# Designing a minibinder against methylmalonyl-CoA epimerase

A histidine on a strand, able both to donate and to accept hydrogen bonds, stood out among the charged and hydrophobic residues of a site on methylmalonyl-CoA epimerase from Gemmatimonadota. Every structure and binding outcome described here was estimated by computation, and none was measured.

Target sequence: MSERTLDHVGIAVPSLDEAIATWAALTEGPAAGRETVLDQGVEVVFVGSGHGRVELLAPTRADSPIARFLDRRGPGLHHLCYRVPDLRSALAAHASAGFELIDLEPRRGTHDHLVAFLHPRTSGGVLVELLEKRDRTVSAI

Starting binder, 65 residues: SKFEIAKELLDKGKYDEMADYAIKNGLSEDMIVSVILGSDEDHKKAIEAFKKRGKNTAFIEYYLD

Here is the predicted structure of the unmutated complex.
């Protein structure tokens, strides 16, 4: 049984443009994959690559959950994301072990990966995301 | 749009109908938070409407508390 891989750290920020410069300096890595997630009311970008990368999240509207987070808690650490080989199995195991699930079922995240959140109440005050990377299968034509 | 329908119900003070609609139509946790945040209606009553229907409101409360 191998240890889980940290996929990224999520950072809530008021604006991506200003935050990119800061995190590019801190990670010594490039910004990549700027994307708007309409149903969440956020704009995201990754800074750095590999397991030390950060995901910057900025609100695109006042009623975004990220806008509320910023208003209540200020900018800063939003979540940690760990990779799991089988998200459905991981959720079942964690529920059985007494972790509180926010998402009872996997849902689609960026790049068509499956994601689910655990509630910080049972993870030491940290919002934890679990992510199952999808294997890309190329169909022959 | 599902967001607009849920928001219209909530803006009219129809908490139970908004919650029924959101659950039946599978609105995401993020959209439900946005519906509630975007309304002048009582957030606690909106959350209670979901609780009465057996929905886990942990995500919604995390952002609205």

Each round introduced mutations into the baseline, the best binder up to that point. The starting design could not be placed on the target with confidence.

1. With asparagine in place of Asp30 in helix 3 and leucine in place of Tyr63 in helix 5, the binder was predicted to bind worse. Neither version docked reliably, so contacts offered no explanation, and the baseline stood.

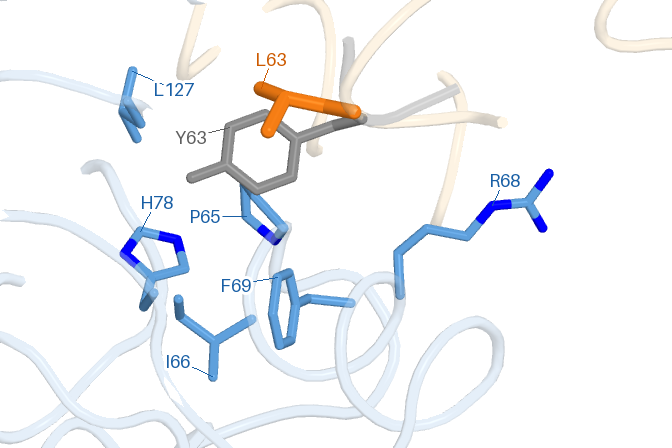
Leucine in place of binder Tyr63 is shown with target Pro65, Phe69 and His78, the old side chain gray, the new one orange and target residues blue. Each close-up shows one of several predicted models, with close polar atoms joined by dashes; the description keeps to bonds found in a majority of the models.

2. Alanine in place of Tyr63 and glutamate in place of Leu64 lowered predicted affinity. The pair removed hydrophobic surface from helix 5, left the binder's position uncertain and was discarded.

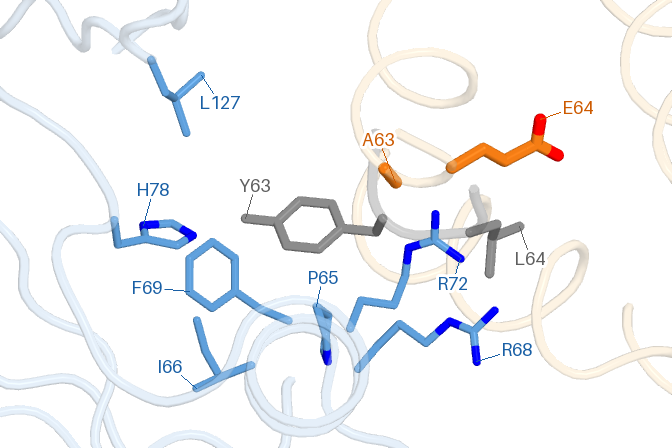
Alanine and glutamate in place of binder Tyr63 and Leu64 appear with target Arg68, Arg72 and His78.

3. Histidine in place of Met31 in helix 3, with leucine in place of Tyr63, was inferior by the score. No dependable complex emerged to show why, and neither mutation was kept.

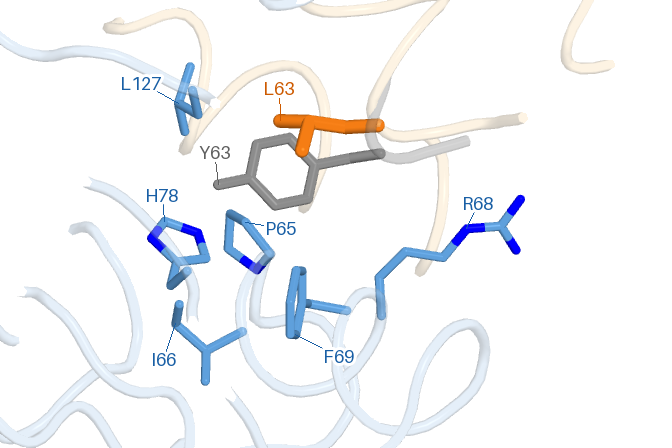
Leucine in place of binder Tyr63 is drawn with target Pro65, His78 and Leu127.

4. Threonine in place of Met31 and leucine in place of Phe59 in helix 5 weakened predicted binding. Both side chains became smaller, but their partners remained unknown and the baseline was unchanged.

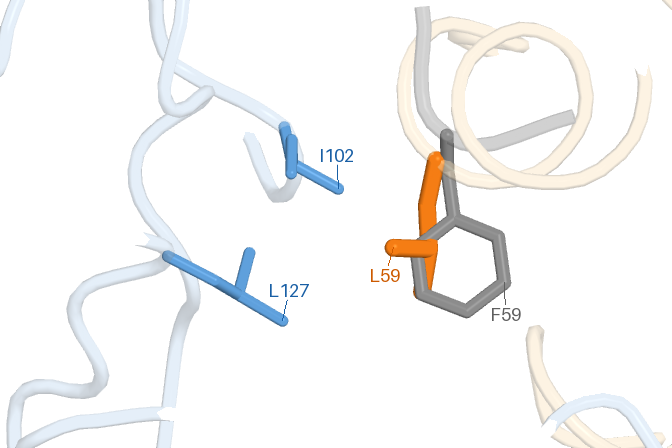
Leucine in place of binder Phe59 appears with target Ile102 and Leu127.

5. Aspartate in place of Ser34 and asparagine in place of Asp65 were predicted to impair binding. Moving an acidic side chain from the binder's tail to helix 3 yielded no trustworthy placement, and the pair was dropped.

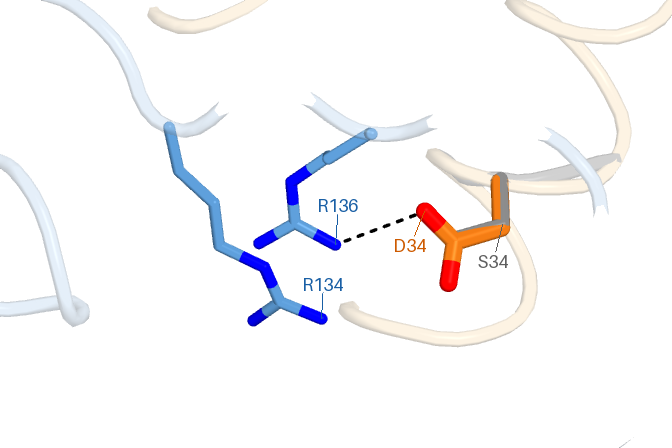
Aspartate in place of binder Ser34 is shown with target Arg134 and Arg136, the old binder overlaid on the new pose.

6. Tyrosine in place of Phe3, glycine in place of both Asp30 and Tyr63, and arginine in place of Asn56 gave lower predicted affinity. Glycine may have destabilized helices 3 and 5, although no reliable contacts were available to interpret. The starting design remained the baseline.

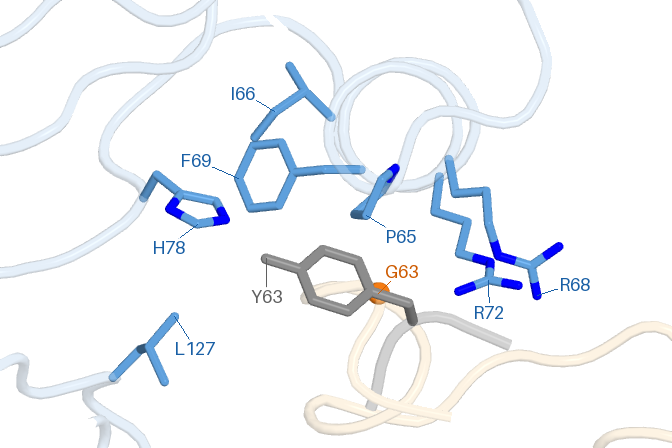
Glycine in place of binder Tyr63 appears with target Pro65, Phe69 and His78.

7. Methionine in place of Phe3 in helix 1 and leucine in place of Met31 were predicted to improve binding. The binder now took a defined position, its Leu31 resting against target Asp39 and its Met3 grazing target Arg61 and Asp63. Leucine's firmer contact suggested a better local fit, but neither mutation was tested alone. Both entered the baseline.

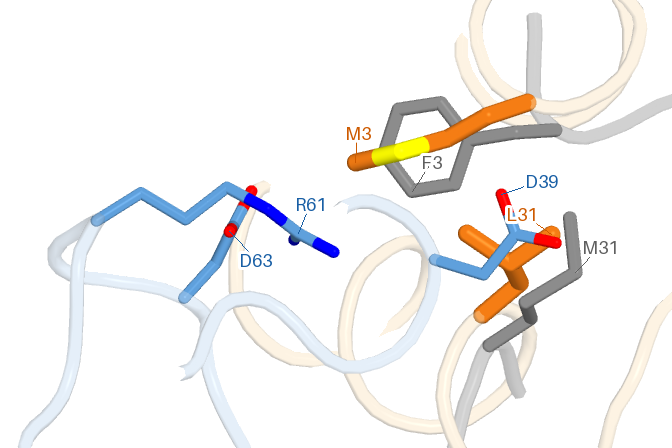
Leucine and methionine in place of binder Met31 and Phe3 are drawn with target Asp39, Arg61 and Asp63.

8. With glutamate in place of Asp30 and lysine in place of Ala58, predicted binding was far stronger. Binder Glu30 kept the aspartate's packing against target Gln40 and salt bridge to Arg107, and its longer chain also reached target Pro65. In helix 5, Lys58 preserved contact with target Ile102 and added a salt bridge to Glu100. Target Ile102 also gained a backbone hydrogen bond from binder Asn56 and packing from binder Tyr62. Greater reach plausibly helped, and both mutations were retained.

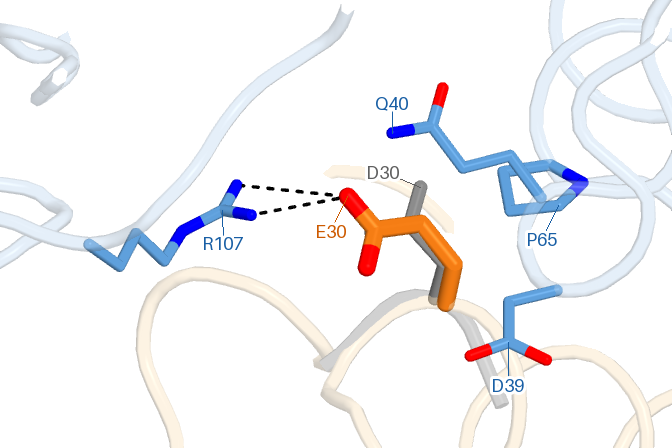
Glutamate in place of binder Asp30 appears with target Gln40, Pro65 and Arg107.

9. Glutamine in place of Asn25, proline in place of Glu29, serine in place of Gly38 and leucine in place of Phe59 raised predicted affinity. In helix 3, Pro29 removed a negative charge near target Asp103, probably easing repulsion, while Ser38 settled against target Asp63, which glycine had only brushed. Binder Leu59 held target Ile102 but lost Arg107, and Gln25 in helix 2 had no lasting partner. All four were carried forward, although binder Asn56 and Tyr62 lost packing against target Leu104 and Ile102, respectively.

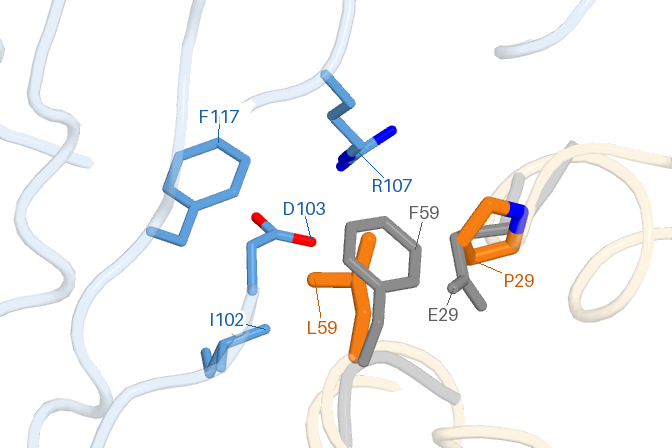
Leucine and proline in place of binder Phe59 and Glu29 are shown with target Ile102, Asp103 and Arg107.

10. Lysine in place of both Met3 and Pro29, glutamine in place of Lys12 and glycine in place of Ser38 gave a design predicted to bind worse. Binder Lys3 and Lys29 formed salt bridges to target Asp63 and Asp103, but approached target Arg61 and Arg107, so repulsion may have offset the gains. Binder Gly38 loosened contact with target Asp63, and position 12 stayed outside the interface. Despite added packing elsewhere, the set was rejected.

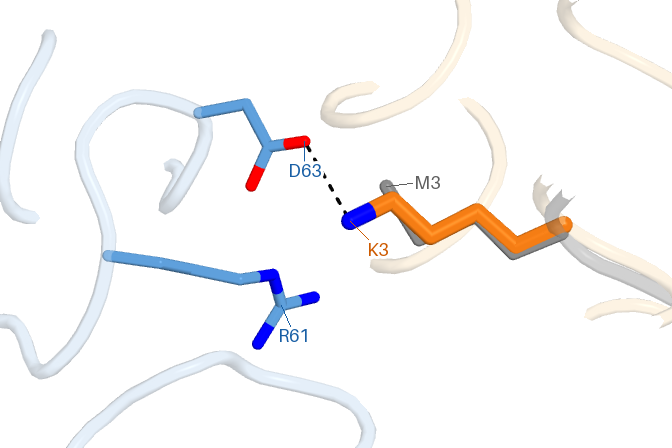
Lysine in place of binder Met3 appears with target Arg61 and Asp63.

11. Arginine in place of Ser28 and tryptophan in place of Tyr62 made predicted binding far weaker. The loop serine had lightly touched target Asp39, whereas arginine bonded to the target backbone at Arg108 and brought positive charge near Arg107. Tryptophan added packing against target Phe69 and His78 but exchanged tyrosine's hydrogen bond to target Arg73 for a backbone one. Either the repulsion or that exchange could have been costly, and the baseline stood.

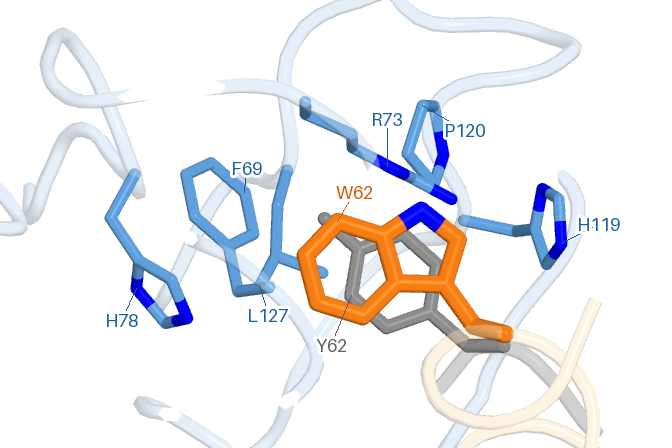
Tryptophan in place of binder Tyr62 is drawn with target Phe69, Arg73, His78 and Pro120.

12. Aspartate in place of Glu30 and glutamate in place of Leu31 proved far inferior by the score. Binder Asp30 retained target Gln40 but lost Pro65 and the Arg107 salt bridge, while binder Glu31 set an acid against target Asp39. Aspartate had formed that bridge before round 8, so its shortness was probably not the whole cause. Neither mutation was kept.

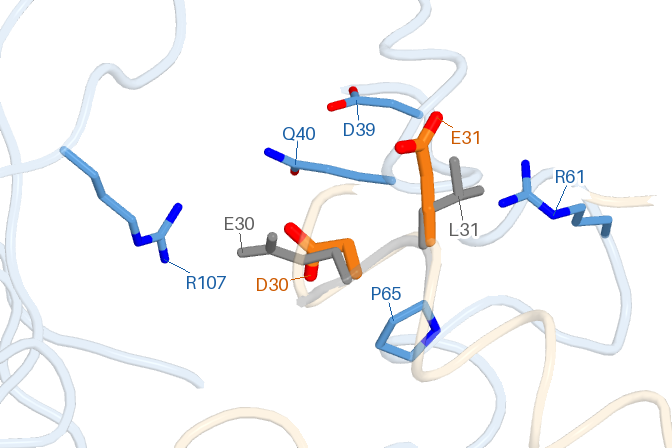
Aspartate and glutamate in place of binder Glu30 and Leu31 appear with target Asp39, Gln40 and Arg107.

13. Glutamine in place of Ser34, glycine in place of Lys58, glutamate in place of Tyr62 and serine in place of Tyr63 sharply lowered predicted affinity. In the baseline, these four residues had hydrogen-bonded to target Arg61, the Leu101 backbone, Arg73 and His78, respectively. The variant could no longer be placed reliably, perhaps because so many anchors changed together, and it was discarded.

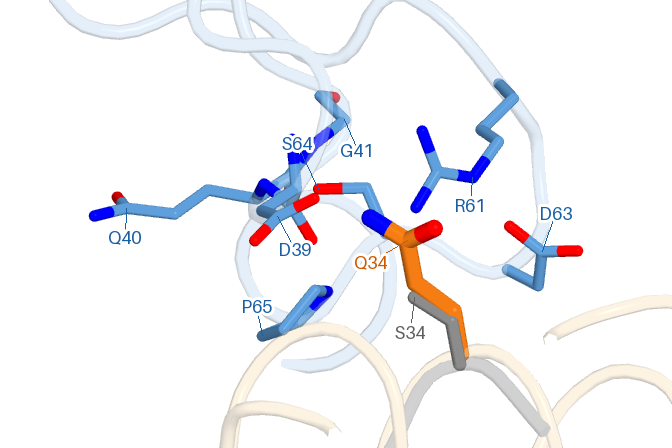
Glutamine in place of binder Ser34 is shown with target Arg61 and Asp63, the variant overlaid on the earlier pose.

14. With histidine in place of Met3, asparagine in place of Leu37, isoleucine in place of Tyr62 and glutamate in place of Tyr63, the design was predicted to bind far worse. Binder Leu37 had lain against target Asp63 and Arg68, and the tyrosines had covered target Pro65, Pro120 and Leu127. Loss of that packing may explain why docking became uncertain. The baseline was retained.

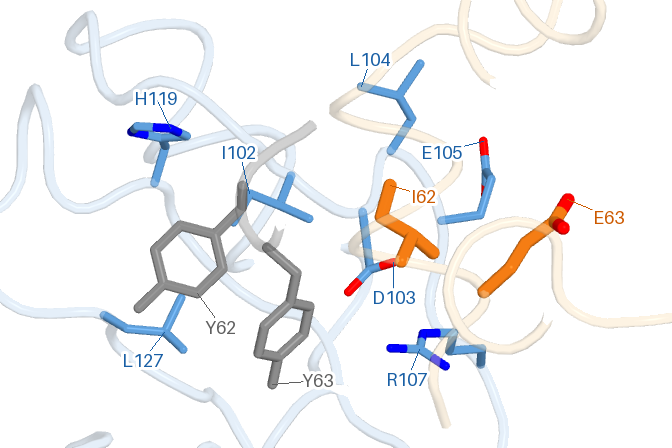
Isoleucine and glutamate in place of binder Tyr62 and Tyr63, overlaid on the earlier pose, appear with target Ile102, His119 and Leu127.

15. Valine in place of Glu30 and glutamate in place of Ser34 were predicted to impair binding severely. Valine could not form the salt bridge to target Arg107, and glutamate put a larger, acidic group where serine had nestled against target Asp63 and bonded to its backbone. With no credible complex, neither explanation could be checked, and the pair was dropped.

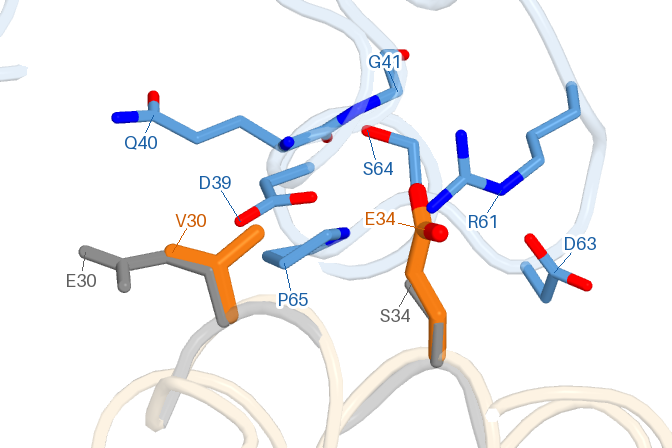
Valine and glutamate in place of binder Glu30 and Ser34, overlaid on the earlier pose, are drawn with target Gln40, Arg61 and Asp63.

16. Aspartate in place of Glu30 and glutamate in place of Tyr63 left predicted affinity far lower. The binder lost its defined position, possibly because it had both a shorter acid for target Arg107 and no tyrosine to engage target Pro65 and His78. The baseline stayed.

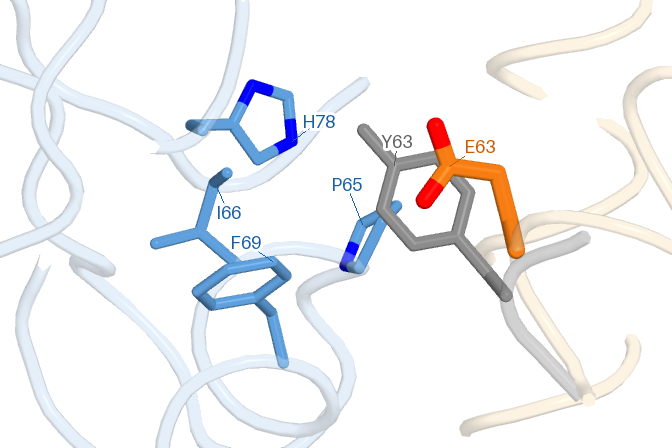
Glutamate in place of binder Tyr63 appears with target Pro65, Phe69 and His78.

17. Lysine in place of Glu41 in a loop and leucine in place of Phe50 in helix 4 were superior by the score. Neither position touched the target consistently before or after, so contacts did not explain the gain. Both mutations joined the baseline.

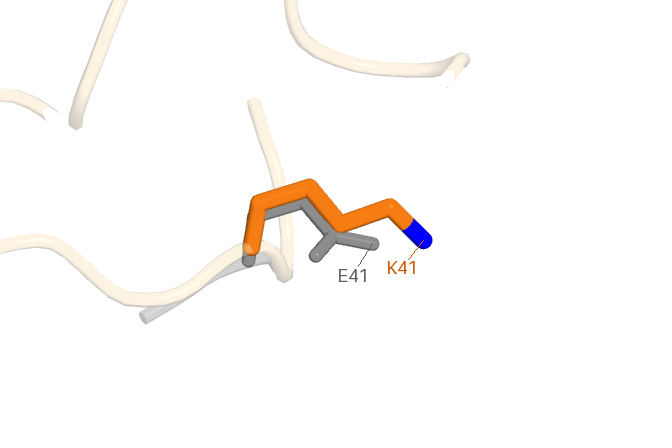
Lysine in place of binder Glu41 is shown with no target residue near enough to draw.

18. Tryptophan in place of Lys58 and valine in place of Asp65 greatly weakened predicted binding. Tryptophan spread across target Glu100, Leu101, Ile102 and His119 but lost lysine's hydrogen bond to the Leu101 backbone. The terminal valine kept a backbone hydrogen bond to target Arg72 while removing a negative charge near it. Wider packing apparently did not repay the polar losses, and both mutations were rejected.

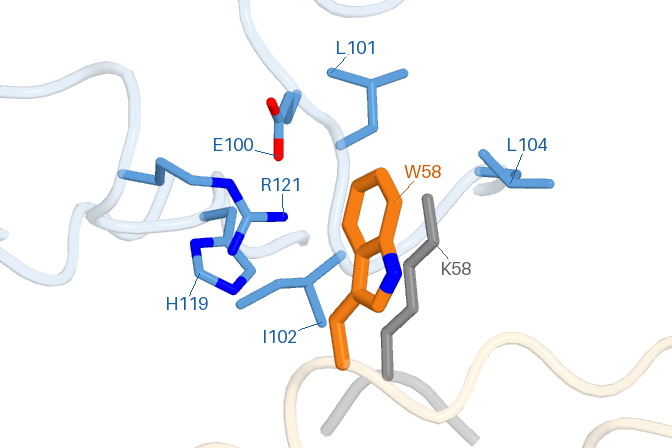
Tryptophan in place of binder Lys58 appears with target Glu100, Leu101, Ile102 and His119.

The best design was that of round 17, which had a confidently modelled interface and was predicted to bind far better than the start.

Final sequence: SKMEIAKELLDKGKYDEMADYAIKQGLSPELIVSVILSSDKDHKKAIEALKKRGKNTKLIEYYLD

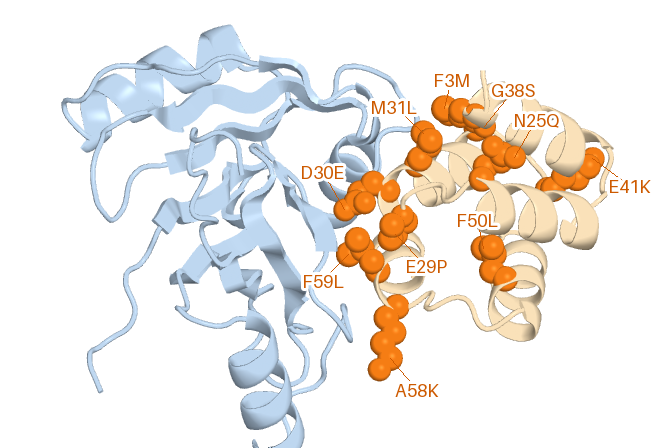
The final complex is shown with the target pale blue, the binder pale orange and side chains that differ from the start as orange spheres.

The predictions favored an interface carried by two binder helices, although mutations always came in groups and individual preferences remained inferences. Helix 3 was best served by glutamate at 30 for target Arg107, uncharged leucine at 31 against target Asp39, and a small hydrogen-bonding serine at 34 for target Arg61 and Asp63. Binder Val33, Leu37 and Ser38 supplied further packing. In helix 5, the favored residues were lysine at 58 and leucine at 59 beside target Ile102, with tyrosines at 62 and 63 combining ring packing with hydrogen bonds to target Arg73 and His78.

The predictions disfavored designs that replaced either tyrosine, put acids at binder positions 31 or 34, or brought positive charges at 3, 28 or 29 near the target's arginines. Designs that traded a side-chain hydrogen bond for tryptophan's bulk also fared poorly.